# Reading a minibinder's interface with an OB-fold protein

## The starting design

The target is a Zn-ribbon domain-containing OB-fold protein from Paraburkholderia, possibly just one domain of it.

Target sequence: MENILPSRHVDPVGRDTRNQLVLRGAVCCVCRCQVFPFSNVCPSCMGEQMSVEEFPRTGTLYSFTVMHVGPSEWRKPFAVGYVDLTNGVRVFAHLEGSRPLKIGATVELTDDVVPVGADQGVRPLFAFRSVGS

Starting binder, 79 residues: GERVRVPLPGEPDKEVEVTILKDKVEGNIRTVKLEEYTEEGEKLIYFVEIENEDADPDKNTVFLYINGEFVPIEIPKQN

The binder lays its fourth strand along the target's F64 to V69, with binder E51 and E53 near target K102. From strands 5 and 6, binder F63 and F70 cover a largely hydrophobic patch that includes target V80 and F92, flanked by binder Y65 and P72.

All structures and binding outcomes here are computational estimates, and none has been measured. Each mutant is built from, and compared with, the parent sequence, meaning the best design up to that point.

## Strand 4 and its surroundings

Binder E49 rests against target V66, and binder P72 against target Y82. What follows from E to R at position 49 with P to A at position 72?

Result: The pair is predicted to be harmful, and no reliable placement of the binder emerges. Either the charge reversal or the loss of the proline ring could be responsible.

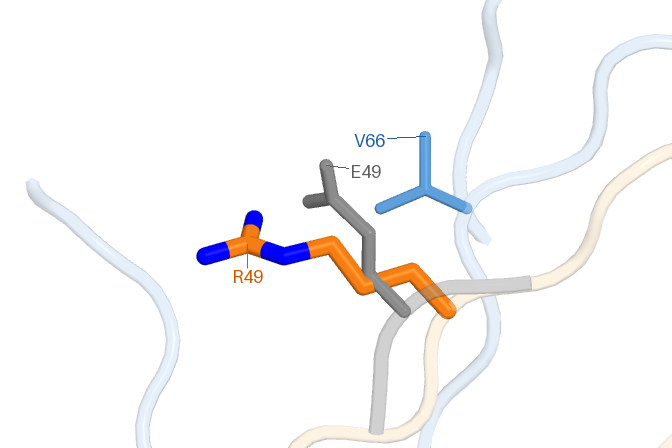
E to R at position 49 near target V66, with the mutant overlaid on the earlier pose, the old side chain gray, the new one orange and the target blue. Each close-up shows one of several predicted models, with close polar atoms joined by dashes; some don't hold up in repeat predictions, and the text doesn't count them.

Binder F47 leans on target H68. How does F to P at position 47 fare?

Result: It comes out far ahead in the prediction and becomes the parent sequence. Proline keeps the H68 contact, while binder E49 gains hydrogen bonds to target H68 and, backbone to backbone, to target V66. Replacing the bulky ring with a compact one may let the strands pair more closely.

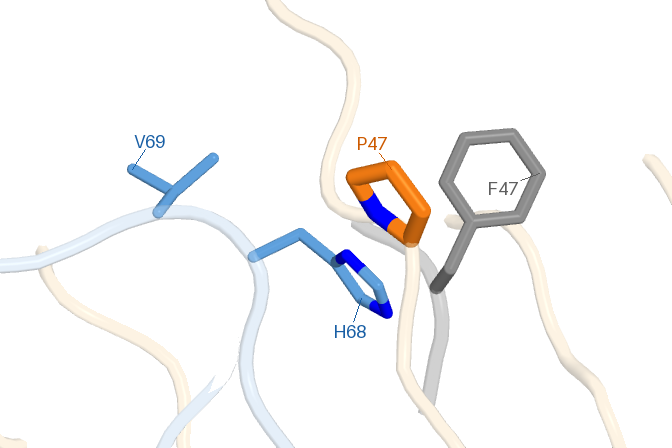
F to P at position 47, with target H68 and V69.

Binder V48 touches target T65, beside E49 and its bonds to target V66 and H68. What about V to L at position 48 with E to N at position 49?

Result: This mutant is predicted to be very harmful. L48 only grazes target M67, and N49 pairs with the backbone of target H68 and touches V69. The strand seems to fall out of register, though neither mutation can be singled out.

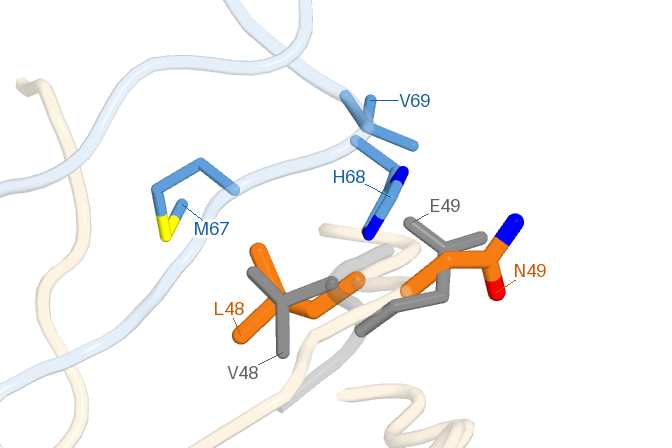
V to L at position 48 and E to N at position 49, with target M67, H68 and V69 and the old binder overlaid on the new pose.

Binder I50 also sits against target T65. What does I to F at position 50 do?

Result: The prediction puts it far behind. F50 merely brushes target F64, and binder E51 loses contact with target K102. An aromatic ring probably fits poorly where the branched isoleucine lay.

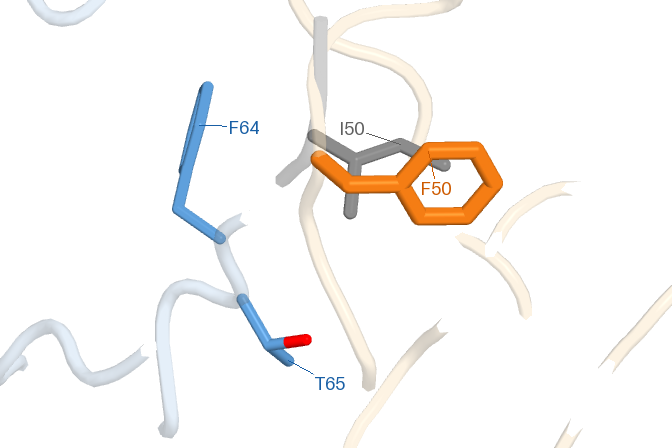
I to F at position 50, with target F64 and T65.

## The hydrophobic patch and the strand beside it

Binder F70 spans target M67, P71, W74, F78, V80 and F92. What is the effect of F to L at position 70?

Result: A strongly harmful effect is predicted. Leucine still reaches target W74, F78 and F92 but lets go of the rest. This broad patch likely needs an aromatic ring's area as well as its hydrophobicity.

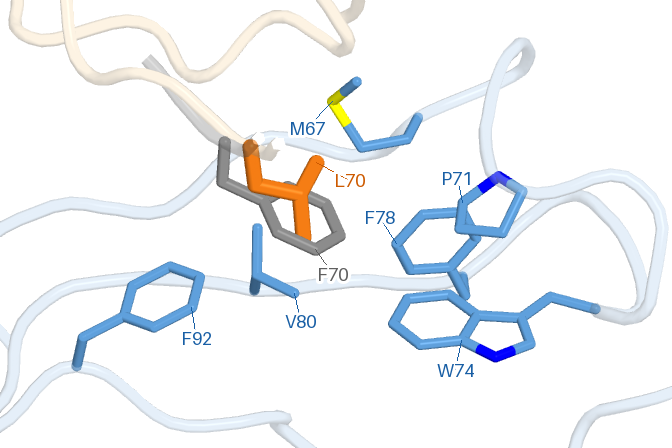
F to L at position 70, among target M67, P71, W74, F78, V80 and F92.

Binder I45 makes only glancing contact with target V69. How does I to D at position 45 compare?

Result: It falls far behind in the prediction. D45 has no lasting target contact, and binder E49 loses its hold on target H68. Aspartate is poorly suited to strands, so it may unsettle this one from a distance.

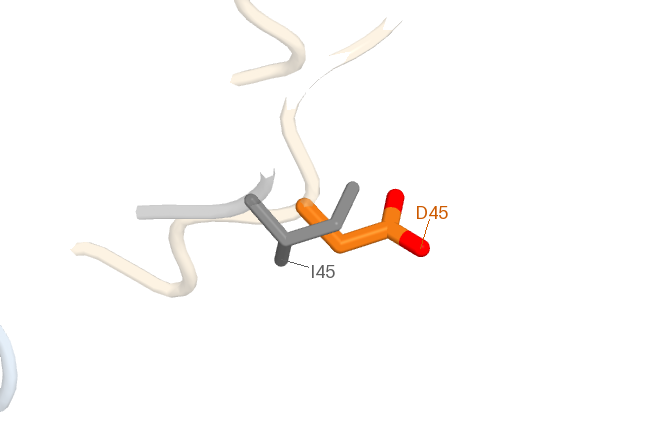
I to D at position 45, with no target residue near enough to draw.

Binder P47 touches target H68, while binder F63 hydrogen-bonds through its backbone to target T65 and covers T65, V80, G81, Y82 and F92. What happens with P to L at position 47 and F to M at position 63?

Result: The combination is predicted to be very harmful, leaving the binder without a dependable position. The lost aromatic packing is a plausible cause, but leucine's share is unknown.

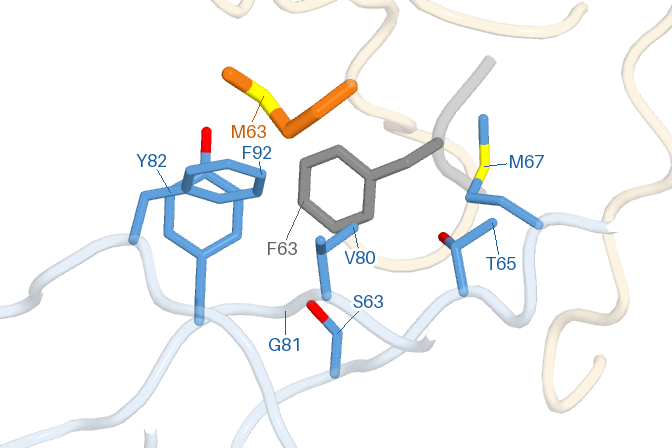
F to M at position 63, with target T65, V80, Y82 and F92 among its neighbours.

Binder K22 has no regular contact with the target, and P47 lies against target H68. What comes of K to E at position 22 with P to E at position 47?

Result: The pair is predicted to be helpful, and both mutations enter the parent sequence. E22 stays off the interface. E47 forms backbone hydrogen bonds with target H68 and V69 and rests on V69, while binder Y46 moves onto target M67 and P71. Glutamate has the backbone NH that proline lacks, which probably extends the strand pairing, although a contribution from E22 cannot be excluded.

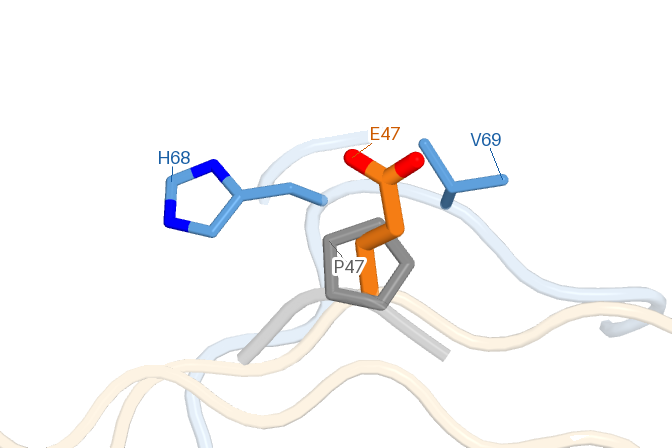
P to E at position 47, with target H68 and V69.

Binder Y65 touches target P71, and binder F70 now covers target W74, F78, V80, F92 and H94. How do Y to I at position 65 and F to M at position 70 fare together?

Result: They come out far behind in the prediction. The binder shifts, I65 meets target W74 and F78, and M70 retains only F78, V80 and F92. Binder E47 also loses its backbone bond to target H68. This fits a need for aromatic bulk, without showing which ring matters more.

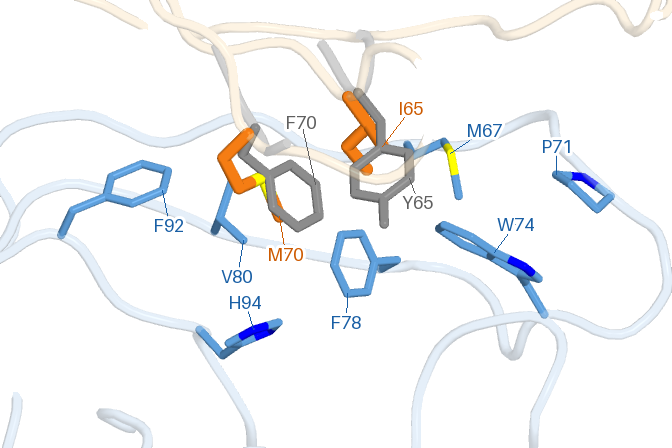
Y to I at position 65 and F to M at position 70, with target P71, W74, F78, V80 and F92.

Binder Y46 lies on target M67 and P71, next to E47 and its pairing with target H68 and V69. What about Y to R at position 46 with E to K at position 47?

Result: This mutant is predicted to be very harmful. R46 just skims target V69, K47 skims V66, and binder E49 loses its hydrogen bonds. Long cationic side chains may suit this largely nonpolar stretch poorly, but their effects are not separated.

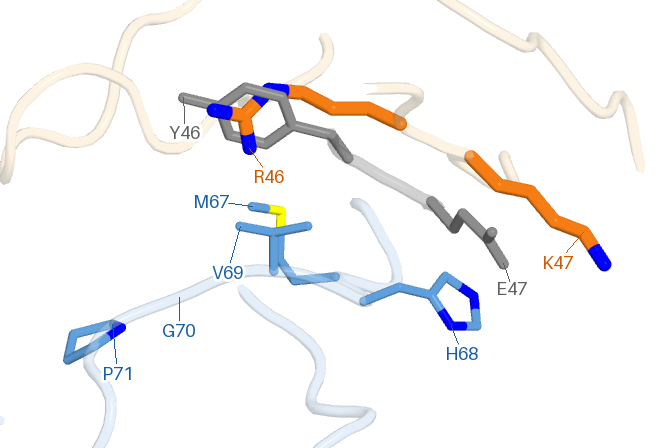
Y to R at position 46 and E to K at position 47, along target M67 to P71.

## The glutamates of strand 4

Binder E51 touches target F64 and I103, forms a salt bridge with K102 and hydrogen-bonds to the I103 backbone. What does E to V at position 51 do?

Result: It comes out behind in the prediction. Valine keeps only a faint contact with target I103. It probably suffers from losing glutamate's polar interactions with little packing in return.

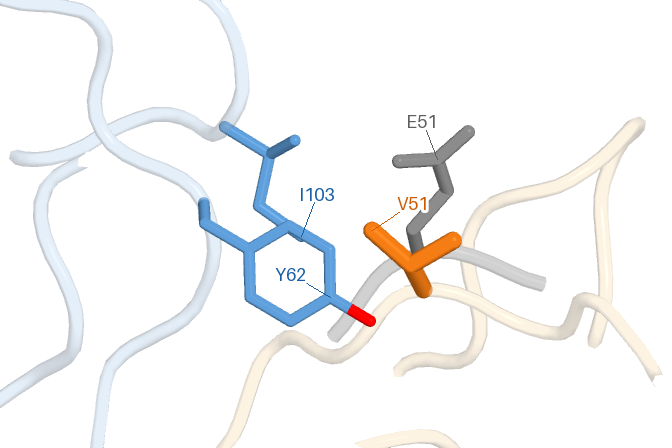
E to V at position 51, with target Y62 and I103 and the old binder overlaid on the new pose.

Binder E49 pairs with the backbone of target V66 and hydrogen-bonds to H68. What follows from E to M at position 49?

Result: The prediction leaves it far behind. M49 pairs with target F64 and lies against F64 and I103, while binder E47 trades target H68 and V69 for V66. The strand has slid along the target, suggesting that glutamate helps fix the register.

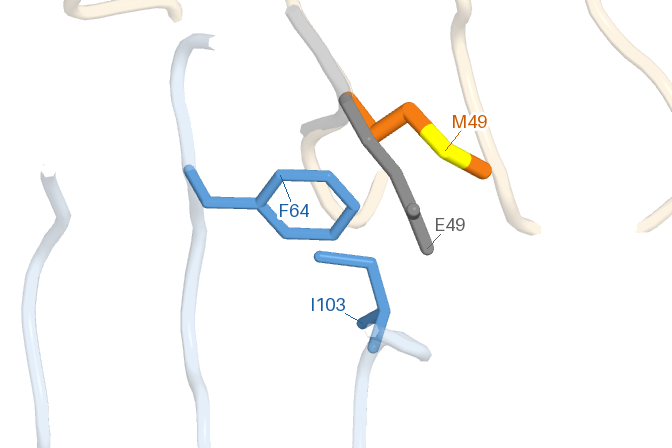
E to M at position 49, with target F64 and I103 and the old binder overlaid on the new pose.

Binder E47 bonds to target H68 and V69 through its backbone. How does E to G at position 47 fare?

Result: Glycine is predicted to be very harmful. The binder moves, G47 only brushes target V66 and H68, and binder E49 loses its H68 bond. A backbone NH is evidently not enough, and glycine's flexibility likely loosens the strand.

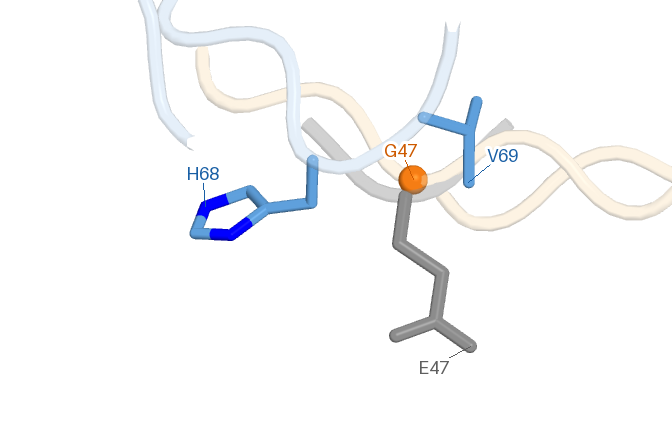
E to G at position 47, with target H68 and V69.

## Across strands 4, 5 and 6

Binder E51 engages target F64, K102 and I103, and binder F63 covers the patch around target V80. What happens with E to H at position 51 and F to P at position 63?

Result: The pair is predicted to be harmless but no improvement, so the parent sequence stays. In a shifted pose, H51 pairs with the backbone of target F64, and P63 touches target T65, M67 and V80. The new pairing may offset the lost salt bridge and aromatic contacts.

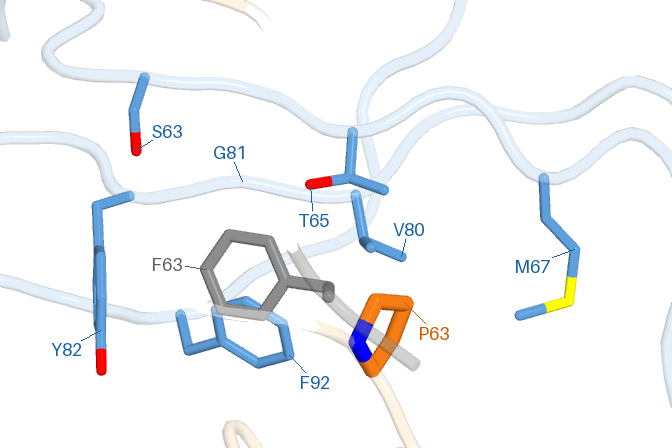
F to P at position 63, with target T65, M67, V80, Y82 and F92.

Binder E49 bonds to target V66 and H68, and E51 to target K102 and I103. What about E to F at position 49 with E to P at position 51?

Result: This mutant comes out about level in the prediction and is not kept. The strand slides, so that F49 pairs with target F64 and touches I103, P51 meets target Y62 and I103, and binder I45 takes over the pairing with target H68 and V69. Methionine at 49 slides similarly, so the added ring packing may be what compensates here.

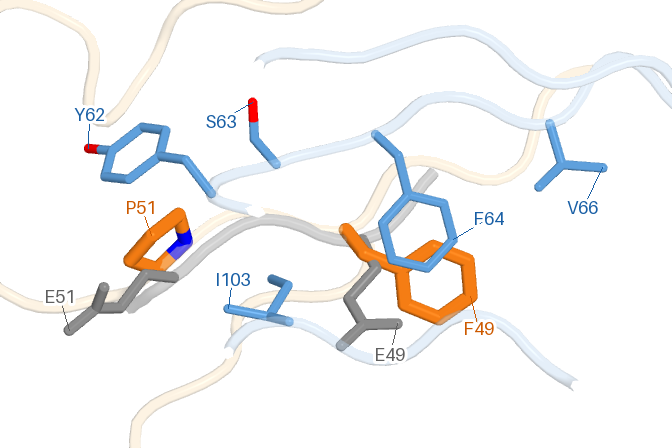
E to F at position 49 and E to P at position 51, with target Y62, F64 and I103 and the old binder overlaid on the new pose.

Binder F63 and P72 both touch target Y82, with F63 extending to V80 and F92. How do F to K at position 63 and P to I at position 72 fare?

Result: They are predicted to be very harmful, and no trustworthy arrangement of the complex is found. Burying lysine's charge in the hydrophobic patch is a likely cost, though isoleucine may contribute.

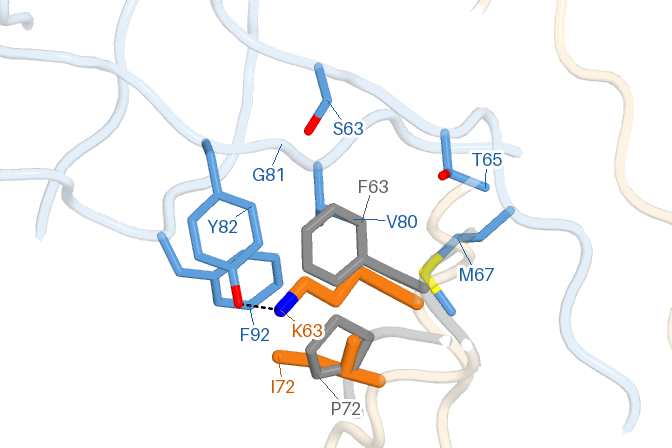
F to K at position 63 and P to I at position 72, with target T65, V80, Y82 and F92.

Binder I45 lightly brushes target V69 and G70. What does I to L at position 45 do?

Result: Leucine is predicted to be harmless, with no gain, and the parent sequence stands. It makes the same faint contacts. Set beside aspartate, this suggests that a hydrophobic, strand-compatible residue matters more than its exact shape.

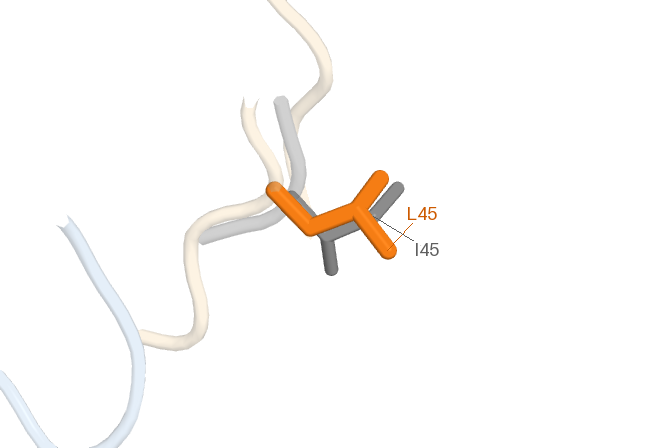
I to L at position 45, with no target residue close enough to show.

Binder Y46 rests on target M67 and P71, and binder E51 bridges to target K102. What comes of Y to P at position 46 with E to D at position 51?

Result: The mutant lands far behind in the prediction. P46 touches target V69, while D51 keeps the F64 and I103 interactions but loses the salt bridge. Binder E47 releases target V69, and E49 loses its bond to H68. Proline may distort the strand and aspartate may be too short, but neither is tested alone.

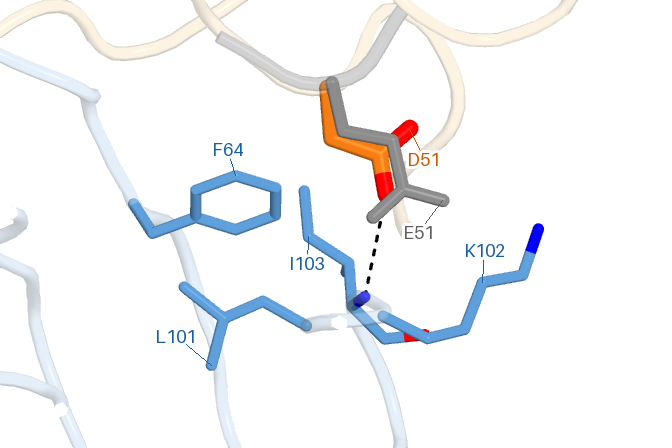
E to D at position 51, with target F64, L101, K102 and I103.

Binder T61 only grazes target S63, F64 and T65. How does T to V at position 61 fare?

Result: It is predicted to be very harmful. V61 skims target Y82, and the binder shifts so that I45 replaces E47 in pairing with target H68 and V69. The faint local contacts do not explain so large an effect.

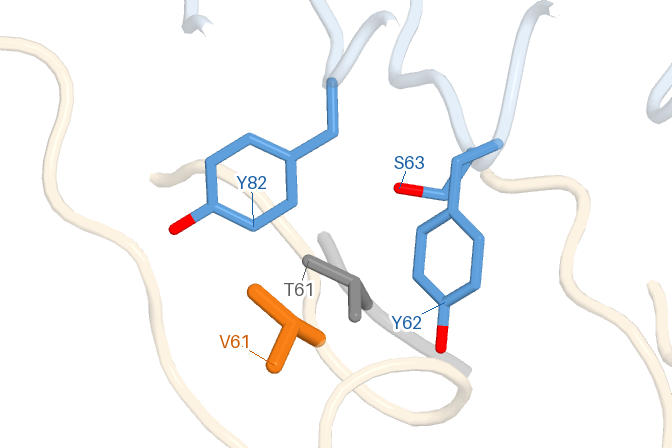
T to V at position 61, with target Y62, S63 and Y82.

## What the target wants

The best design carries K to E at position 22 and F to E at position 47, the latter by way of proline. It comes out far ahead of the start in the prediction, with a confidently modelled interface.

Final binder: GERVRVPLPGEPDKEVEVTILEDKVEGNIRTVKLEEYTEEGEKLIYEVEIENEDADPDKNTVFLYINGEFVPIEIPKQN

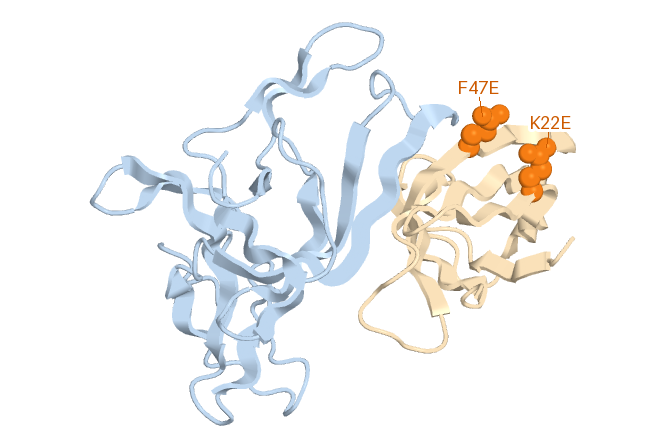
The whole final complex, with the target pale blue, the binder pale orange and side chains that differ from the start as orange spheres.

The predictions favor a binder strand paired with the target's backbone at V66, H68 and V69. Glutamates at binder positions 47 and 49 supply that pairing, with E49 also hydrogen-bonding to H68, and E51 adds a salt bridge to target K102. Between them, V48 and I50 fit against target T65, while Y46 covers target M67 and P71.

On the hydrophobic patch, the predictions favor a large aromatic side chain at binder position 70, with F63 alongside and Y65 and P72 at the rim. Position 45 does best with isoleucine or leucine, and position 61 with its threonine. Some paired replacements involving positions 49, 51 and 63 break even in shifted poses, so those residues are not indispensable.

The single mutations to avoid, by these predictions, are aspartate at 45, glycine at 47, methionine at 49, phenylalanine at 50, valine at 51 or 61, and leucine at 70. Mutants that bring positive charge into the interface also fare badly, though each carries a second mutation.